Interviewer: The target is 6-carboxy-5,6,7,8-tetrahydropterin synthase from a Gammaproteobacteria bacterium.

Target sequence: MEIYTLTTFVEFSSAHILNGHKGQCKQMHGHNWKVEVEVCGNKLDNIGMVMDFKEIKKSTNNIVGELDHEFLNDLEPFKEKNPTAENIAKYIFGRLNEVLSPRDVKVKSIKLWETERSAVKYTE

Starting minibinder: SLKKLRRARKWKRYKKLFDQFEEQYLDNVEKYKNSTSSEDIEYYRSEADNAMTIMQVMKVLMKKNQ

The predicted pose of the binder on its target:
Amino acid sequence: MEIYTLTTFVEFSSAHILNGHKGQCKQMHGHNWKVEVEVCGNKLDNIGMVMDFKEIKKSTNNIVGELDHEFLNDLEPFKEKNPTAENIAKYIFGRLNEVLSPRDVKVKSIKLWETERSAVKYTE
Amino acid sequence: SLKKLRRARKWKRYKKLFDQFEEQYLDNVEKYKNSTSSEDIEYYRSEADNAMTIMQVMKVLMKKNQ
């Protein structure tokens, strides 16, 4: 059985604090995040596509748009969990899977680049 | 209104953070200009980039709460 994996990228910028041993010391971090999305399917439509890249990009942008230019610690998903790259990637993955659930595709991975050289890849 | 009061408080919070990180940005820029080691230059440049990103986020948040 053939499996096609579609890959696209979106970006967003945010600020966050990671709570730890610091007490009253706060280290606020600003990141320009790159989000690499992999969506897979095994069926082609009548013009030979698994899914339109524009649709993947639009859906992903709607989700990350909620995070863009925000202080992540103030957002509901991160009130009880530190907005680490791991937790952000998992959040985007779950939201995108929900949005794409009516389609005959699955989110394969979210790779979230914190810097040019460091990323977290979330899969299920 | 209560909504206006909440926005004004948020605006002031974001303005304070913007000013704080503007100061940090300028300090780190000065430090990397005065540095002679590539390790120190990279460190201070990274810290300046961090501050600039935070300033940009705070600027957008201020606009949202005008």

Designer: Every structure and binding effect discussed here is predicted by computation, not measured.

Interviewer: Take V57->I/M58->S/L61->I, on the binder's second helix. V57 rests against target S14, A15, H69 and E70, M58 against M28, and L61 against E70 and F71. How does the variant fare against the starting design?

Designer: It is predicted to fare worse, so the start remains the running best. I57 loses target E70, I61 loses F71, and S58 has no lasting contact. Binder Y14 picks up F71, but thinner packing along the second helix probably outweighs that.

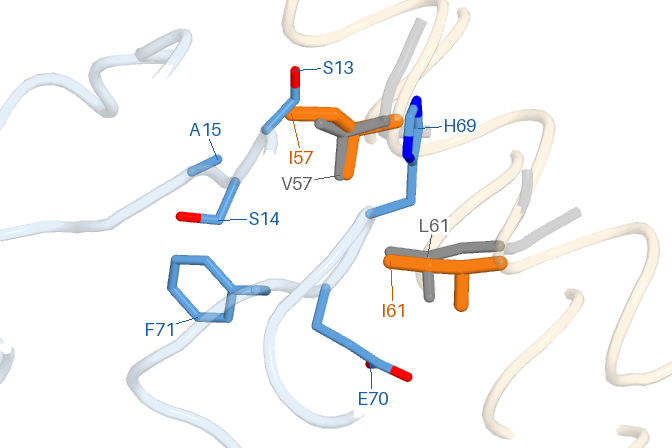
V57->I and L61->I near target S14, A15, H69, E70 and F71, with old side chains gray, new ones orange and target residues blue. Dashes in these pictures mark polar contacts in a single prediction; only those that persist from model to model count as bonds in the text.

Interviewer: On the same helix, N50 hydrogen-bonds to the backbone of target G30. How would N50->S change the interaction?

Designer: It would be expected to strengthen it, and this becomes the running best. Serine keeps the hydrogen bond. Glycine leaves the target's strand exposed, so a shorter donor may fit there more comfortably.

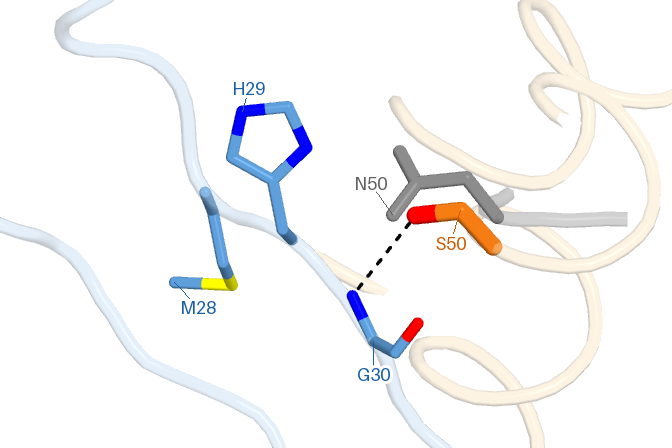
N50->S beside target M28, H29 and G30.

Interviewer: V57 now lies against target S14, H69 and E70. Could V57->T cost the binder some grip?

Designer: No, the predicted grip stays about as before, and valine stays. Threonine keeps H69 and E70, although it loses S14 and binder M58 slips off M28. Its valine-like shape may be enough here.

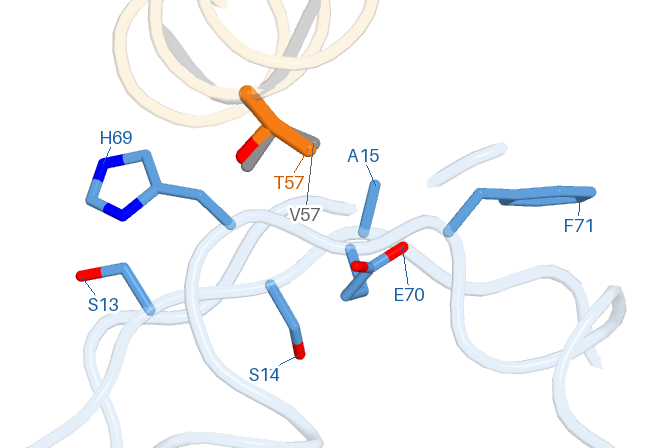
V57->T among target S14, A15, H69 and E70.

Interviewer: On the first helix, Y14 grazes target D74 and F21 sits against M28. On the second, K64 forms a salt bridge with E70. How does Y14->F/F21->I/K64->G fare?

Designer: Far worse in the prediction, so it is dropped. No reliable binding arrangement emerges, leaving no contacts to interpret. Glycine removes a charge and tends to destabilize helices, but the other changes could also matter.

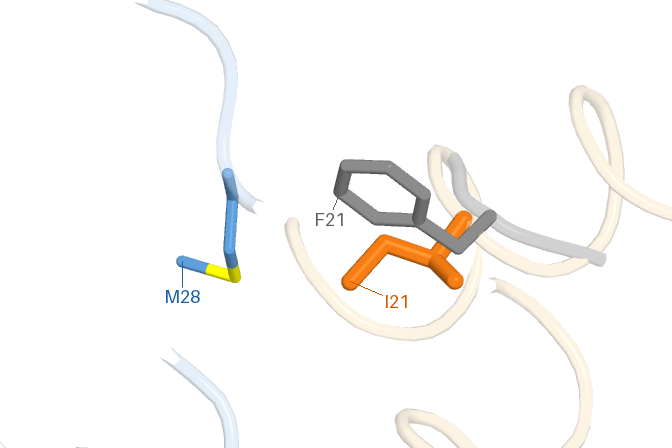
F21->I near target M28, with the variant laid onto the earlier design's pose.

Interviewer: L17 leans on target M28. T53 covers G30 and H31 and hydrogen-bonds to N32, while Q56 brushes H69. What would L17->I/T53->V/Q56->E do to the interaction?

Designer: It would strengthen it, by the prediction, and all three changes enter the running best. I17 keeps M28, E56 still only brushes H69, and V53 covers G30 and H31 without the hydrogen bond. A nonpolar side chain may suit that strand surface, though no change can be credited alone.

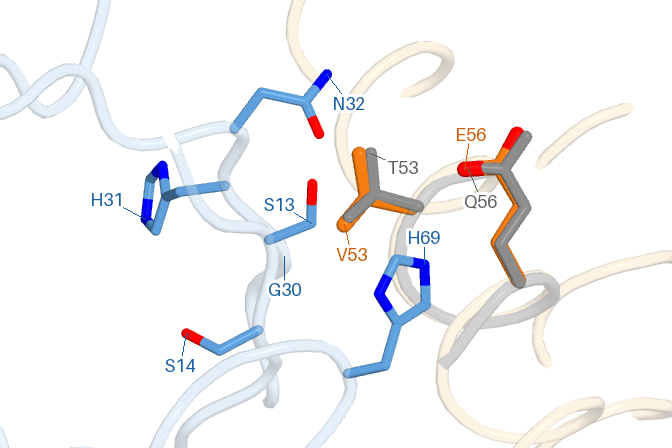
T53->V and Q56->E near target G30, H31, N32 and H69.

Interviewer: With V53 on target G30 and H31, could V53->A loosen the grip?

Designer: Yes, the computed grip loosens greatly, so valine stays. Alanine touches the same residues, and binder E42 even gains a salt bridge with target R117. I infer that valine's extra methyl groups fill space that alanine leaves empty.

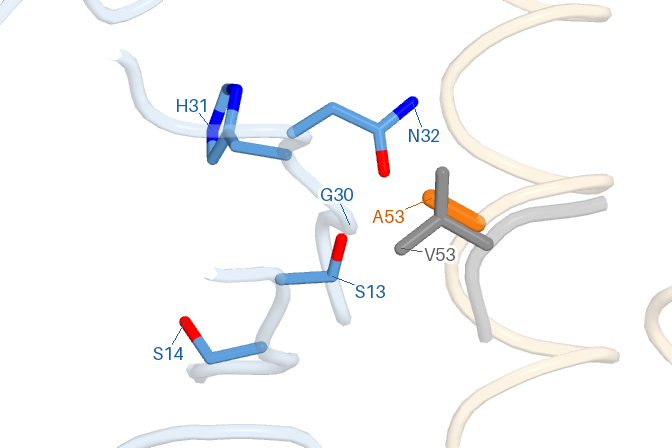
V53->A against target G30, H31 and N32.

Interviewer: E56 only skims target H69. How does E56->D compare with the running best?

Designer: They fare about equally in the model, and glutamate stays. Aspartate skims H69 too, so length probably matters little at this edge.

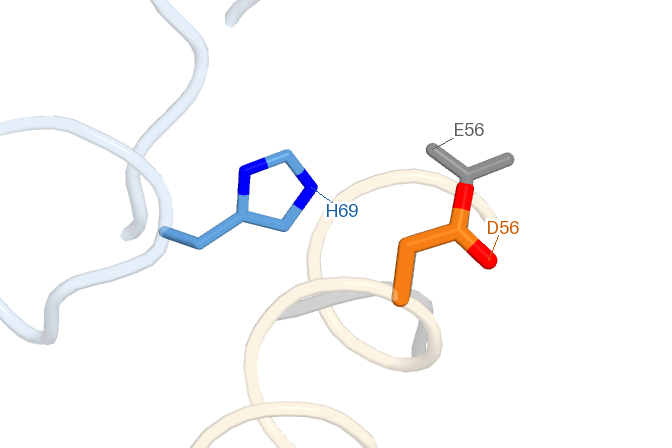
E56->D beside target H69.

Interviewer: E42, on the second helix, has no consistent partner on the target. How would E42->Q affect the interaction?

Designer: It likely wouldn't change the predicted interaction, so E42 stays. Glutamine finds no partner either, suggesting that this charge contributes little.

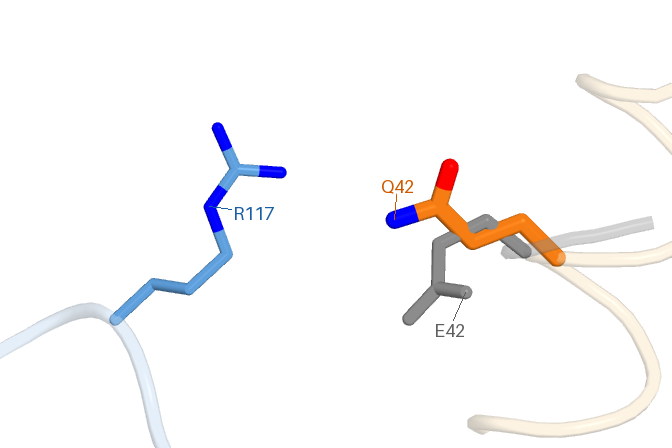
E42->Q near target R117.

Interviewer: K63, near that helix's end, also makes no lasting target contact. Could K63->E cost any grip?

Designer: No, the modelled grip holds about level, and lysine stays. Glutamate is also out of contact, which probably explains why reversing the charge is tolerated.

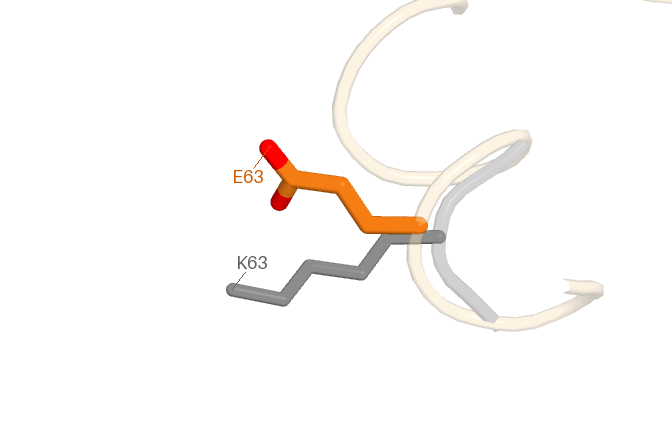
K63->E, with no target residue close enough to draw.

Interviewer: S50 bonds to the backbone of target G30, V53 covers G30 and H31, and V60 rests on H69. How does S50->M/V53->A/V60->I fare?

Designer: It is predicted to fare far worse and is set aside. The model cannot place the binder with confidence. V53->A was already very costly alone, and methionine cannot supply serine's side-chain hydrogen bond, which may add to the damage.

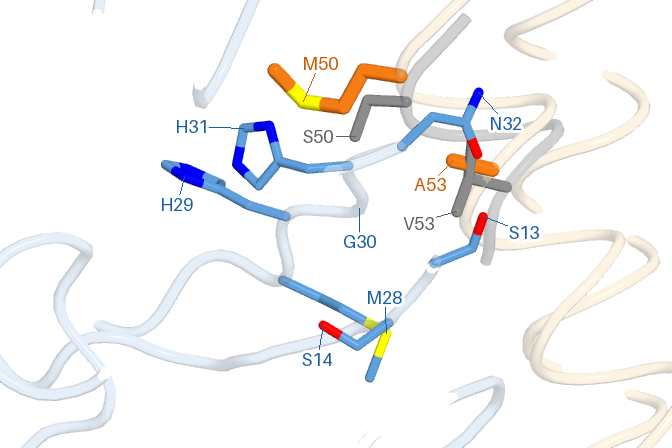
V53->A and S50->M near target H29, G30, H31 and N32.

Interviewer: Besides V53 on target G30 and H31, L61 lies against E70, and K64 pairs with E70's charge. How would V53->Q/L61->H/K64->R change the interaction?

Designer: It would be expected to weaken it greatly, so none is kept. Q53 hydrogen-bonds to target S13 and extends to N32, H61 bonds to E70 and the H69 backbone, and R64 keeps the salt bridge. However, binder R13 loses F71 and I54 loses G30. The new bonds may not repay the cost of stripping water from polar groups.

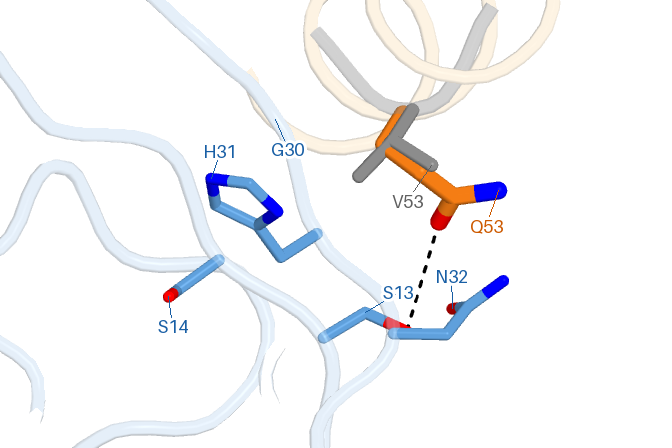
V53->Q among target S13, G30, H31 and N32.

Interviewer: I17 touches target M28, S50 bonds to G30, and I54 spans M28, H29 and G30. Could I17->F/S50->E/I54->L cost some grip?

Designer: Yes, a great deal of predicted grip, and the running best stands. F17 keeps M28, E50 bonds to H29 and the G30 backbone, and L54 adds A15. Those contacts don't explain the loss, though a long, charged side chain may sit poorly against the strand.

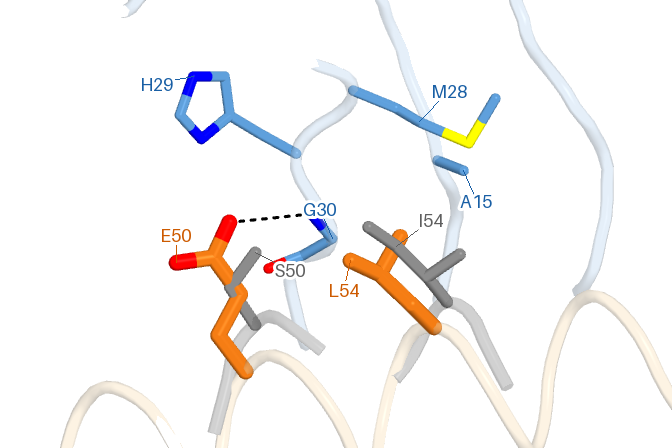
I54->L and S50->E near target A15, M28, H29 and G30.

Interviewer: E42 has no steady partner, I54 spans target M28 through G30, and V60 meets H69. How does E42->W/I54->L/V60->M fare?

Designer: Far worse again in the prediction, so it is discarded. W42 reaches target R117, M60 keeps H69, and L54 gains A15 but loses G30. Several contacts appear elsewhere too. Both variants with L54 fall sharply, hinting that isoleucine's shape matters, but neither isolates it.

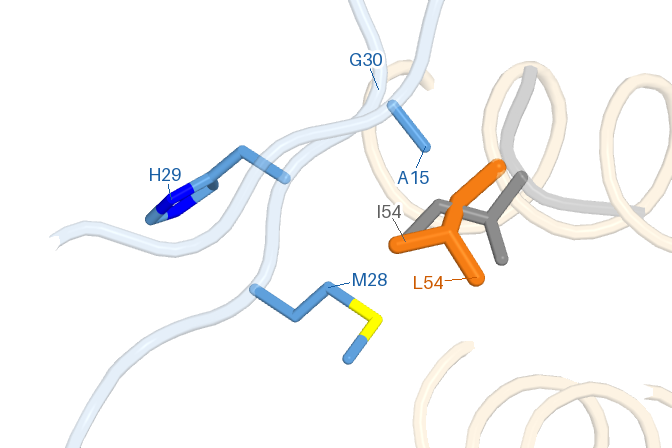
I54->L beside target A15, M28, H29 and G30.

Interviewer: F21 lies against target M28. What would F21->V alone do to the interaction?

Designer: It likely wouldn't change it in the model, and phenylalanine stays. Valine no longer holds M28, so perhaps binder I17, I54 and M58 cover that methionine well enough.

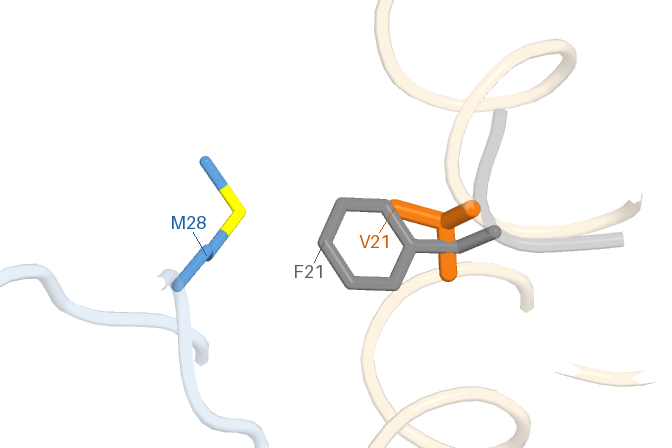
F21->V near target M28.

Interviewer: M58 also rests on target M28. Could M58->I loosen the grip?

Designer: Yes, the predicted grip loosens, so methionine stays. Isoleucine loses M28, and binder R13 loses F71. Methionine's long, flexible chain probably reaches where a branched one cannot.

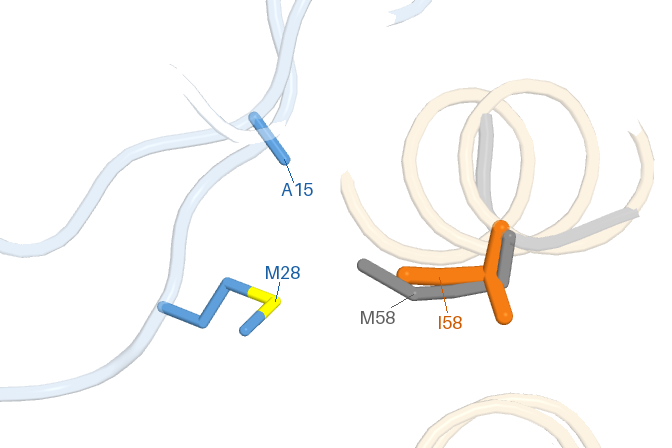
M58->I near target A15 and M28.

Interviewer: R13, on the first helix, lies against target F71 and forms a salt bridge with D74. E47 hydrogen-bonds to Q27, and M58 touches M28. How does R13->H/E47->P/M58->W fare?

Designer: It is computed to fare worse and is not kept. W58 reaches target A15, M28 and F71, but H13 and P47 hold nothing, and binder I17 loses M28. The lost polar links, a proline within a helix, or tryptophan's bulk could each contribute.

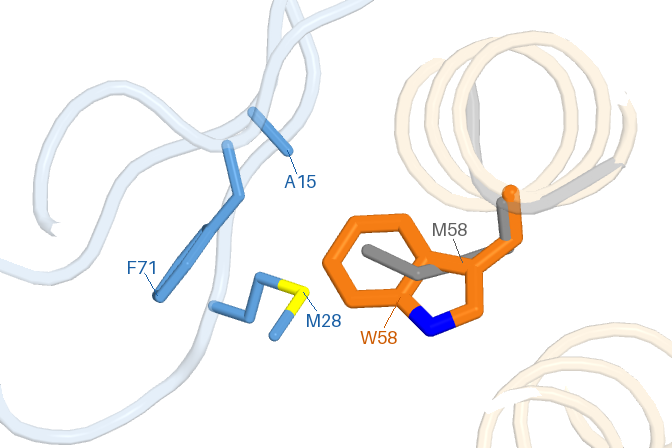
M58->W among target A15, M28 and F71.

Interviewer: On the first helix, K10 and E30 make no lasting target contact, while I17 touches M28. How would K10->A/I17->F/E30->V change the interaction?

Designer: It would be expected to strengthen it, making this the running best. F17 lies against target M28, while A10 and V30 remain out of contact. Aromatic rings pack well with methionine, so F17 may help, though the other changes could act indirectly. F17 also appeared in a much poorer variant, where its companions may have been responsible.

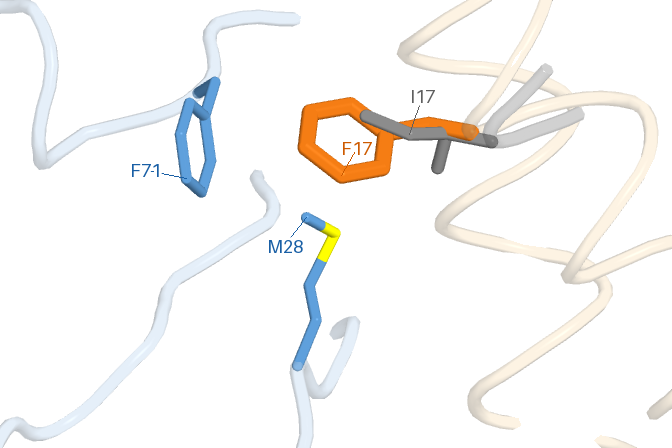
I17->F near target M28 and F71.

Interviewer: F21 still touches target M28, now alongside F17. Could F21->V cost grip in this setting?

Designer: Yes, here the predicted grip loosens, so F21 stays. Valine loses M28 and the binder shifts. Its R13 and Y14 move onto M28, and Y14 gains F71, but R13 leaves F71 and D74, and S50 loses its bond to G30. This change was neutral earlier, so F21's value apparently depends on its surroundings, perhaps on F17.

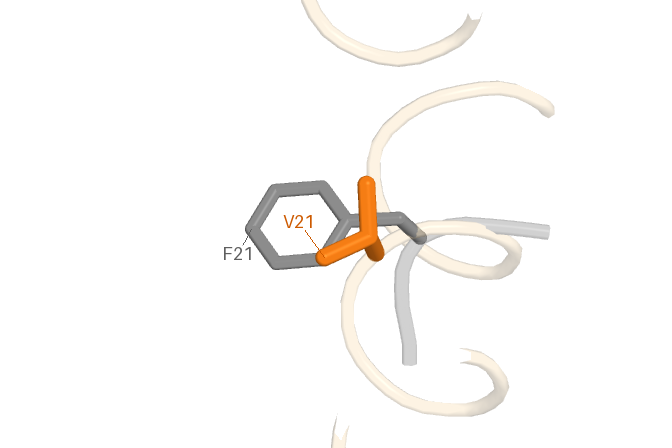
F21->V, with the old binder laid onto the new pose and no target residue close enough to draw.

Interviewer: R13 holds target F71 and D74, F21 touches M28, and S50 bonds to G30. How does R13->A/F21->T/S50->A fare?

Designer: Worse, by the prediction, and it is dropped. The binder shifts again. A13 merely grazes target M28, T21 holds nothing, and A50 makes a backbone hydrogen bond with N32. Binder Y14 and F17 gain contacts, but V53 leaves G30 and H31, and I54 leaves M28. Removing several anchors together probably unseats the helices.

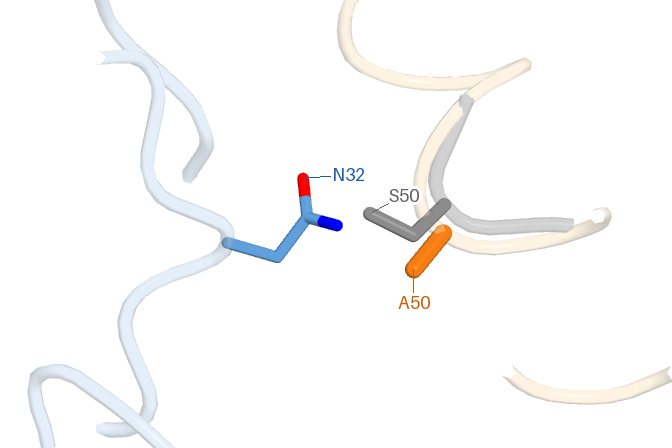
S50->A near target N32, with the old binder laid onto the new pose.

Interviewer: Which design is best overall?

Designer: The one carrying K10->A/L17->F/E30->V/N50->S/T53->V/Q56->E relative to the start. It is predicted to bind far better, with a confidently modelled interface.

Final sequence: SLKKLRRARAWKRYKKFFDQFEEQYLDNVVKYKNSTSSEDIEYYRSEADSAMVIMEVMKVLMKKNQ

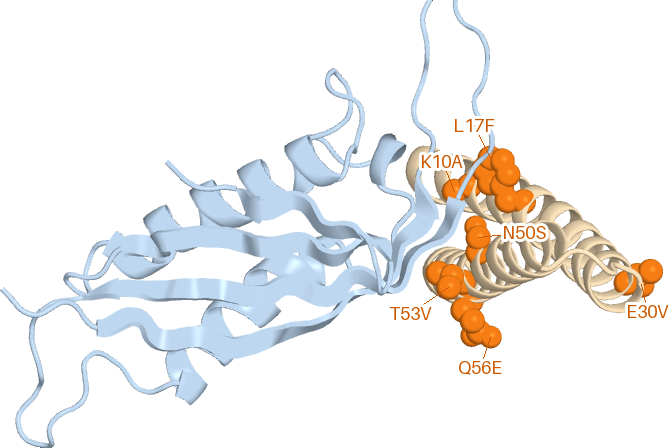
The whole final complex, with the target pale blue, the binder pale orange and side chains that differ from the start as orange spheres.

Interviewer: What does this target want from a binder?

Designer: The predictions favor nonpolar cover for target M28, supplied by binder F17, F21, I54 and the flexible M58. Along target G30 and H31, they favor a small hydrogen-bonding serine at binder position 50 and a space-filling valine at 53. Binder V57, V60 and L61 pack around target H69 and E70, with threonine tolerated at 57. Positive charges flank this core, with binder R13 pairing with target D74 and K64 with E70, while binder Y14 hydrogen-bonds to D74. Neither salt bridge is tested alone.

Binder positions 42, 56 and 63 tolerate the single changes tried. The predictions argue against alanine at 53, isoleucine at 58, and valine at 21 in the final design. Less certainly, they discourage long side chains at 50, leucine at 54, and trading nonpolar packing for extra hydrogen bonds.